Scientist: The target is a four helix bundle protein from Flavobacteriaceae: MFSYEKLNVWQKARELSVKIYKSTKDFSSEEKFGLTSQMRRAAVSISSNIAEGTGRHSFKDKARFTEIAYSSALELLNQLILSKDLEFLSYEI

The starting design is an 87-residue minibinder: MAKETMKIAVEMSIAALKEILAAYENGELSAEESIEDLKLELSLAEGFLKGLQELDKNHPDIIDFTEGIKGMKEYNDAVEENIKKIQ

Co-folded model of the target and the binder:
């Protein structure tokens, strides 16, 4: 069962995934193919790993999946900065 | 999106800190392992904030993120102190 904090952040991660799919839909498929796929993968990985950790029995295992969700969020942020630098996304901060 | 992603990263770092403490209290981690993991997580979060500040140091979300990291630091310091008192 999700804790209150985990449920809240899981819902935020789901909403973020929807925004990523919508925002990357207009990327040029030829020049943005790798970045689009990587951003979508990183976004989904956040909520997936939050959910995986909730199903784990030990706190050590829970921490491992929480850390993967954290690193997925950092990866996505890097890709958002790159998308802004490449002018695929505008001034979203 | 960047703002939301950052807030999620901070919340995940805090959650990982809480789970590391619980693992220590549960005997899954030694005191030394727990302190090391806690320090690593805080260091990563601080580095991330510095990178974001270089991008837009006046953004309101940087203030919220800075406050979140301060809370994580205070929480981490309290956990470290509590672990040392138990030994």

How does it sit?

Colleague: Its first helix lies across the target's helices, from Leu16 and Leu77 past Tyr70 to Phe59. The following loop meets target Lys60, and the second helix runs back toward target Ile81. All structures and binding effects here are computed, so they are plausible guesses rather than measurements.

Scientist: Binder Ala16 touches target Thr66, while on the second helix Glu41 sits near target Glu67, and Phe48 against target Leu74 and Leu77. Which way does affinity move with alanine 16 to glutamine, glutamate 41 to phenylalanine and phenylalanine 48 to tyrosine?

Colleague: Sharply downward, in the prediction. No reliable pose emerges, and no single swap can be blamed.

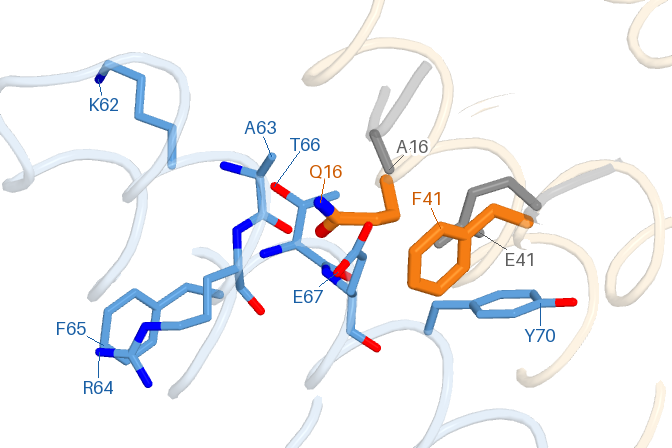
Alanine 16 to glutamine and glutamate 41 to phenylalanine, overlaid on the starting pose near target Thr66 and Glu67, with old side chains gray, new ones orange and target residues blue. In every panel, a dashed line is a polar contact in that particular model; the discussion ignores those that don't recur across predictions.

Scientist: The binder's loop residue Glu28 hydrogen-bonds to the backbone of target Phe59 and Lys60. Does glutamate 28 to leucine make a weaker binder?

Colleague: Yes, it is predicted to be far weaker, with no dependable placement. Leucine's side chain cannot accept hydrogen bonds, which may be why.

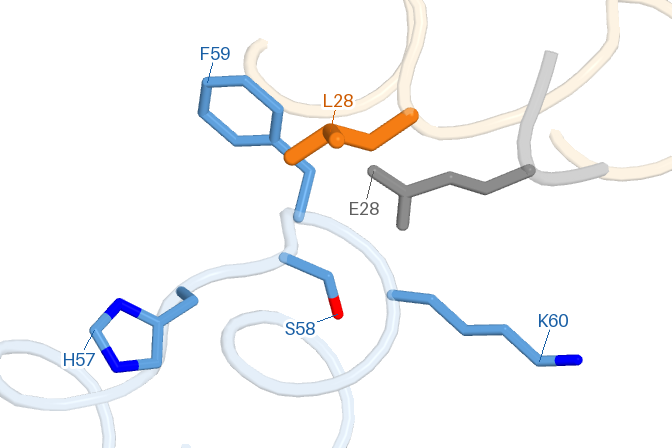
Glutamate 28 to leucine, overlaid on the starting pose near target Phe59 and Lys60.

Scientist: Binder Ala2 grazes target Leu77 and Leu80, and Glu19 bonds with target Lys6, Ala63 and Thr66. Suppose alanine 2 to threonine, glutamate 19 to glycine and glutamate 28 to tyrosine go in. What happens?

Colleague: Binding is expected to weaken greatly. The pose is uncertain, but losing two polar anchors is a plausible cause.

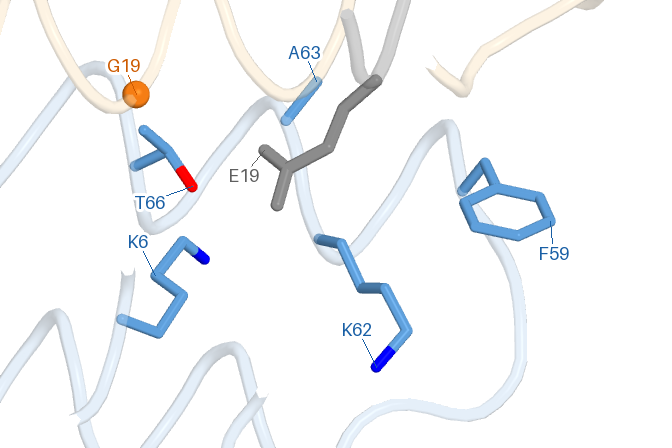
Glutamate 19 to glycine, overlaid on the starting pose near target Lys6 and Thr66.

Scientist: Before I order glutamate 28 to phenylalanine, at that same backbone contact, does it hurt?

Colleague: Yes, predicted binding suffers badly, leaving no trustworthy pose. A ring apparently replaces those hydrogen bonds no better than leucine.

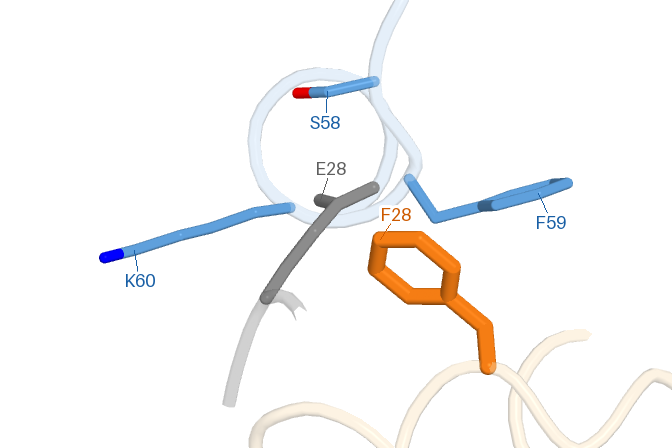
Glutamate 28 to phenylalanine, overlaid on the starting pose near target Ser58, Phe59 and Lys60.

Scientist: Ala23, late in the binder's first helix, rests against target Phe59 and Lys60. Is alanine 23 to glutamine a help, a hindrance or neither?

Colleague: A large predicted hindrance. There is no convincing pose to inspect, though the longer side chain may lack room.

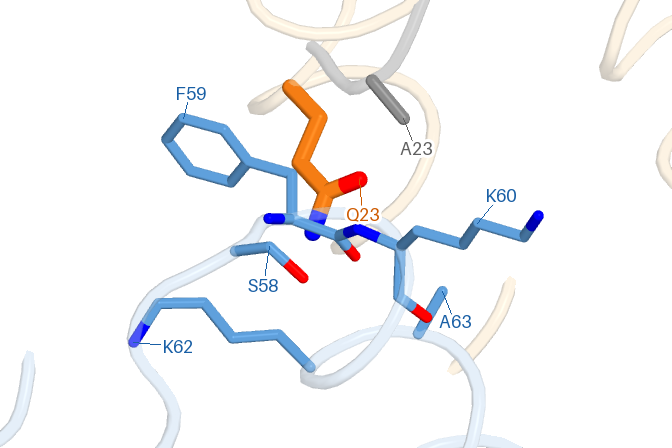
Alanine 23 to glutamine, overlaid on the starting pose near target Phe59 and Lys60.

Scientist: Back beside target Thr66, where does affinity go with alanine 16 to isoleucine?

Colleague: Upward, as modelled. Ile16 reaches target Glu67 and Tyr70 as well as Thr66, so its branched hydrocarbon probably fills space that alanine leaves empty. This variant replaces the starting design as the reference.

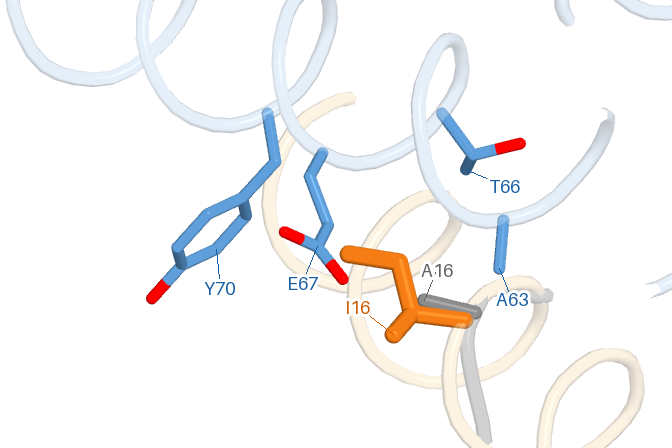
Alanine 16 to isoleucine beside target Thr66, Glu67 and Tyr70.

Scientist: Given those three contacts, does isoleucine 16 to methionine weaken the reference?

Colleague: Yes, computed binding is far weaker. Met16 keeps target Thr66 but trades Glu67 and Tyr70 for Phe59, Lys62 and Ala63. Shape seems to matter beyond hydrophobicity, and Ile16 stays.

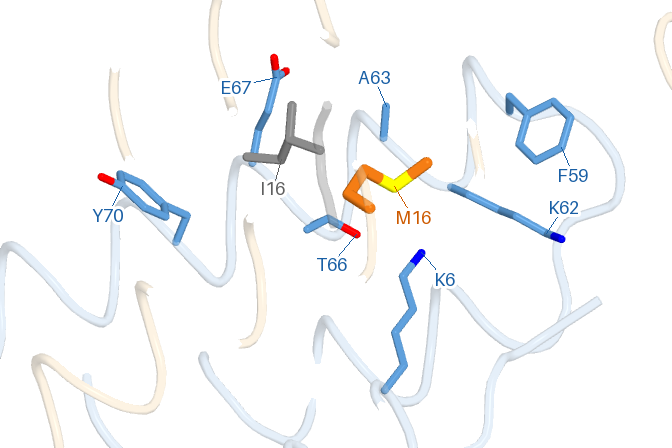
Isoleucine 16 to methionine among target Phe59, Lys62, Ala63 and Thr66.

Scientist: Binder Ala9 touches target Tyr70, while Asp37 and Pro60, in the second helix, make no lasting target contact. What would alanine 9 to methionine, aspartate 37 to asparagine and proline 60 to glycine do?

Colleague: Binding is predicted to improve greatly, making this the reference. The pose shifts: Met9 covers target Ala69, Tyr70 and Ala73, Asn37 meets target Phe59, and binder Ser13 hydrogen-bonds to target Tyr70. Gly60 has no steady partner. The new seating may explain the gain, but this variant cannot separate the swaps.

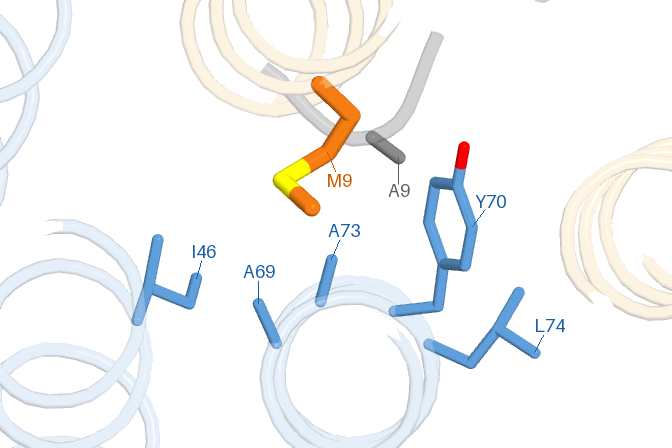
Alanine 9 to methionine beside target Ala69, Tyr70 and Ala73.

Scientist: Besides Met9's contacts, binder Leu29 now touches target Phe59, and Ala45 target Tyr70. Before I order methionine 9 to glutamate, leucine 29 to isoleucine and alanine 45 to serine, do they hurt?

Colleague: No, they are essentially neutral in the prediction. All three keep their partners, which probably explains it. The reference stands.

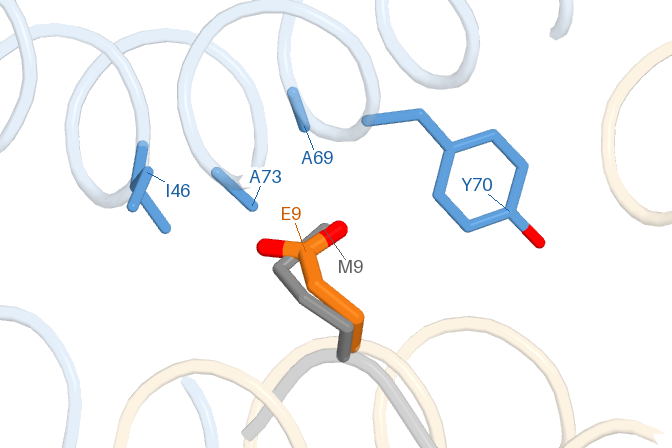
Methionine 9 to glutamate beside target Ala69, Tyr70 and Ala73.

Scientist: Binder Glu4 forms a salt bridge with target Lys19, Glu19 pairs with target Lys6 and Lys62, and Phe48 covers target Tyr70, Ala73 and Leu74. Your verdict on glutamate 4 to tyrosine, glutamate 19 to arginine and phenylalanine 48 to glycine?

Colleague: A hindrance to modelled binding. Tyr4 finds a hydrogen bond to target Glu15, but Arg19 faces two positive lysines and Gly48 only grazes target Leu74. Repulsion and lost packing could both contribute.

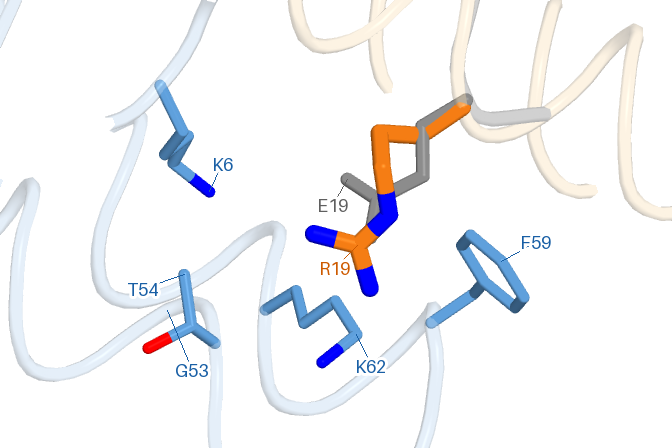
Glutamate 19 to arginine near target Lys6, Phe59 and Lys62.

Scientist: Binder Gly51 skims target Leu74, with Glu4 and Ala45 placed as before. Which way does affinity move with glutamate 4 to methionine, alanine 45 to valine and glycine 51 to valine?

Colleague: Predicted affinity stays about level. Met4 lies against target Glu15, Leu16 and Lys19, and the valines meet target Tyr70 and Leu74. Added packing may offset lost salt bridges. None is carried forward.

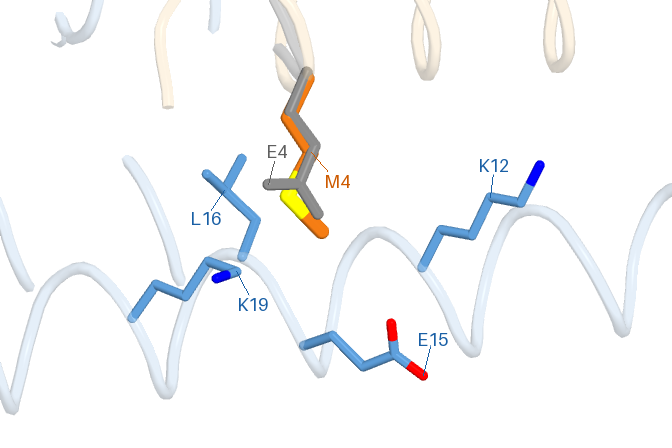
Glutamate 4 to methionine near target Glu15, Leu16 and Lys19.

Scientist: Binder Met1 nestles among target Leu16, Lys19, Ile20, Ser23 and Leu80. Leu44 spans target Ala63, Thr66, Glu67 and Tyr70, and third-helix Phe65 brushes target Leu77 and Ile81. Do methionine 1 to tryptophan, leucine 44 to asparagine and phenylalanine 65 to methionine weaken binding?

Colleague: Yes, greatly, by prediction. Trp1 keeps most neighbours, Asn44 hydrogen-bonds to target Ala63's backbone, and Met65 stays peripheral. Bulk at position 1 or polarity at 44 might be costly, but the contacts don't settle it.

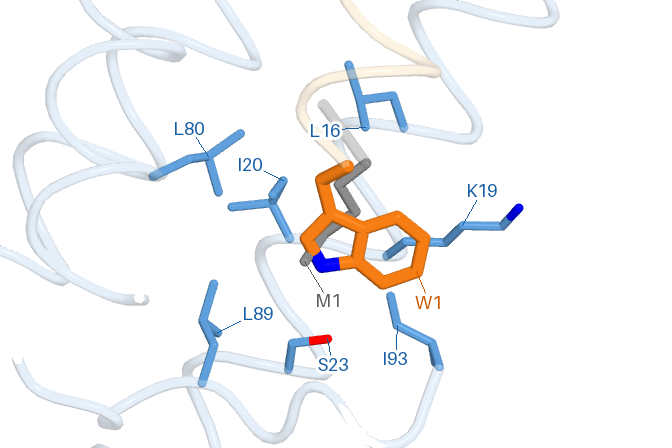
Methionine 1 to tryptophan among target Leu16, Ile20 and Leu80.

Scientist: Suppose only leucine 44 to valine goes in, over that same four-residue patch?

Colleague: Little change in binding is expected. Val44 loses target Ala63 but keeps the rest, so a smaller hydrophobic residue seems sufficient. The reference keeps leucine.

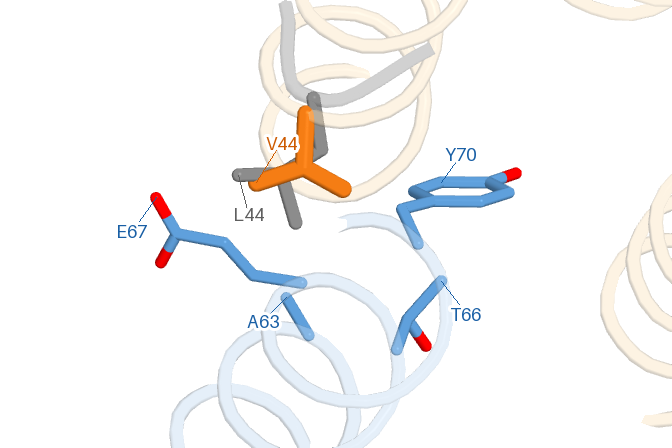
Leucine 44 to valine beside target Thr66, Glu67 and Tyr70.

Scientist: Binder Met9 spans target Ala69, Tyr70 and Ala73. Before I order methionine 9 to alanine, does going back hurt?

Colleague: No, computed binding is about the same, although Ala9 reaches only target Tyr70. The earlier gain therefore probably owes more to binder Asn37, Gly60 or both. Met9 remains in the reference.

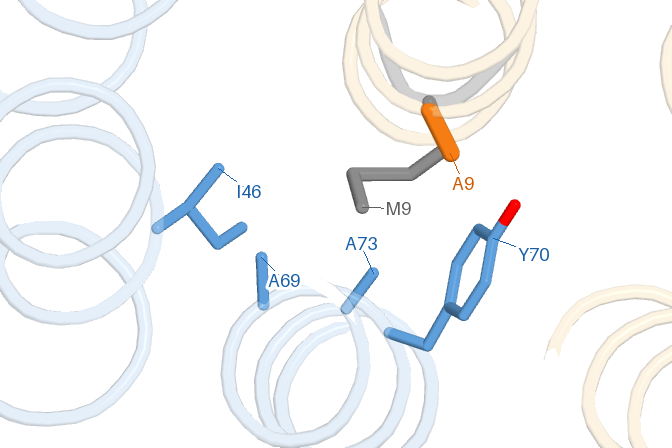
Methionine 9 to alanine near target Ala69, Tyr70 and Ala73.

Scientist: Binder Ile8 touches target Lys12, Ala13 and Leu16, Phe48 covers the patch by target Tyr70, and loop residue Ile63 meets target Ile81. Your verdict on isoleucine 8 to valine, phenylalanine 48 to leucine and isoleucine 63 to valine?

Colleague: Neither help nor hindrance is predicted, so the reference holds. Val8 loses target Leu16, Leu48 loses target Ala73, and Val63 adds target Ile93. Enough nonpolar packing presumably survives.

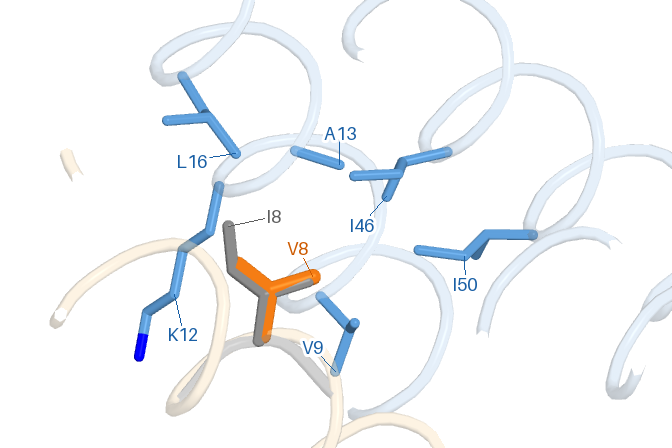
Isoleucine 8 to valine near target Lys12, Ala13 and Leu16.

Scientist: Where does affinity go with glutamate 4 to serine, at the salt bridge to target Lys19?

Colleague: Hardly anywhere, as modelled. Ser4 merely brushes target Leu16, suggesting that the bridge is dispensable. The swap isn't kept.

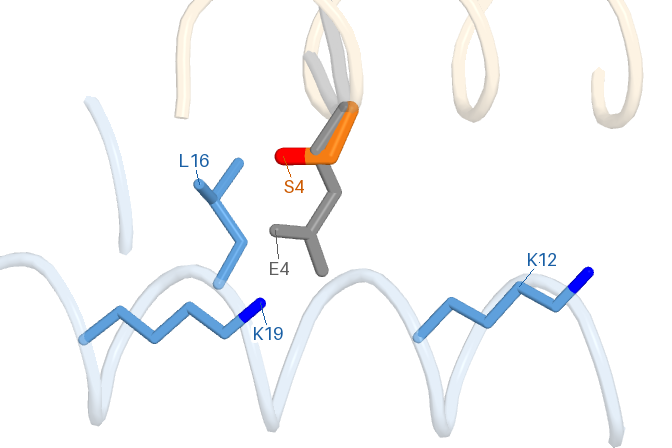
Glutamate 4 to serine near target Leu16 and Lys19.

Scientist: On the patch from target Ala63 to Tyr70, does leucine 44 to phenylalanine weaken binding?

Colleague: No, predicted binding is essentially unchanged. Phe44 touches target Ala63, Glu67 and Tyr70, so this site apparently accepts several hydrophobic sizes. Leucine stays.

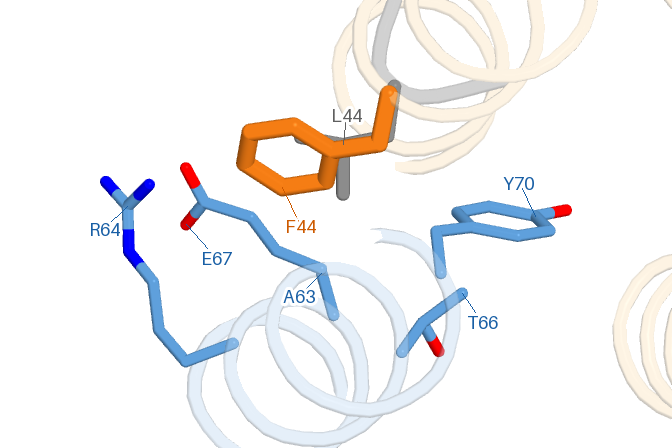
Leucine 44 to phenylalanine beside target Ala63, Glu67 and Tyr70.

Scientist: The binder's Ile20 leans on target Phe59. What would happen with isoleucine 20 to alanine?

Colleague: Little change is predicted. Ala20 has no steady target contact, but other binder residues around Phe59 may compensate.

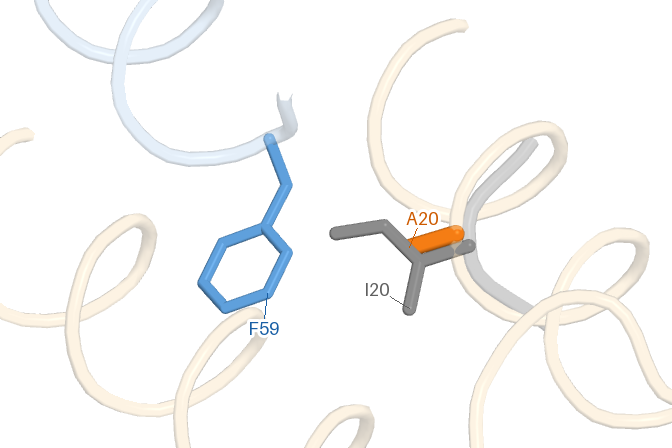
Isoleucine 20 to alanine near target Phe59.

Scientist: Which design comes out best overall?

Colleague: The one carrying alanine 9 to methionine, alanine 16 to isoleucine, aspartate 37 to asparagine and proline 60 to glycine, predicted to bind far better than the start: MAKETMKIMVEMSIAILKEILAAYENGELSAEESIENLKLELSLAEGFLKGLQELDKNHGDIIDFTEGIKGMKEYNDAVEENIKKIQ

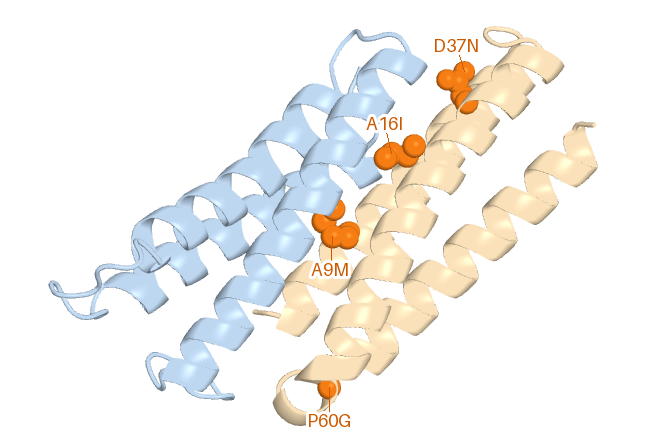
The final complex, with the target pale blue, the binder pale orange and side chains that differ from the start as orange spheres.

Scientist: What does this target want from a binder?

Colleague: The predictions favor nonpolar packing around target Thr66, Tyr70 and Leu74, supplied by binder Met12, Ile16, Leu44 and Phe48. Position 16 is selective, preferring isoleucine to alanine or methionine, whereas 44 accepts valine, leucine or phenylalanine. They also favor keeping binder Asn37 and Gly60 together, and probably an acidic residue at 19, facing target Lys6 and Lys62. Binder positions 4, 9 and 20 tolerate small side chains.

In the starting pose, they argue against glutamine at 23 and hydrophobic replacements for Glu28. Arginine at 19, glycine at 48, tryptophan at 1 and asparagine at 44 also look worth avoiding, though each appears only alongside other swaps.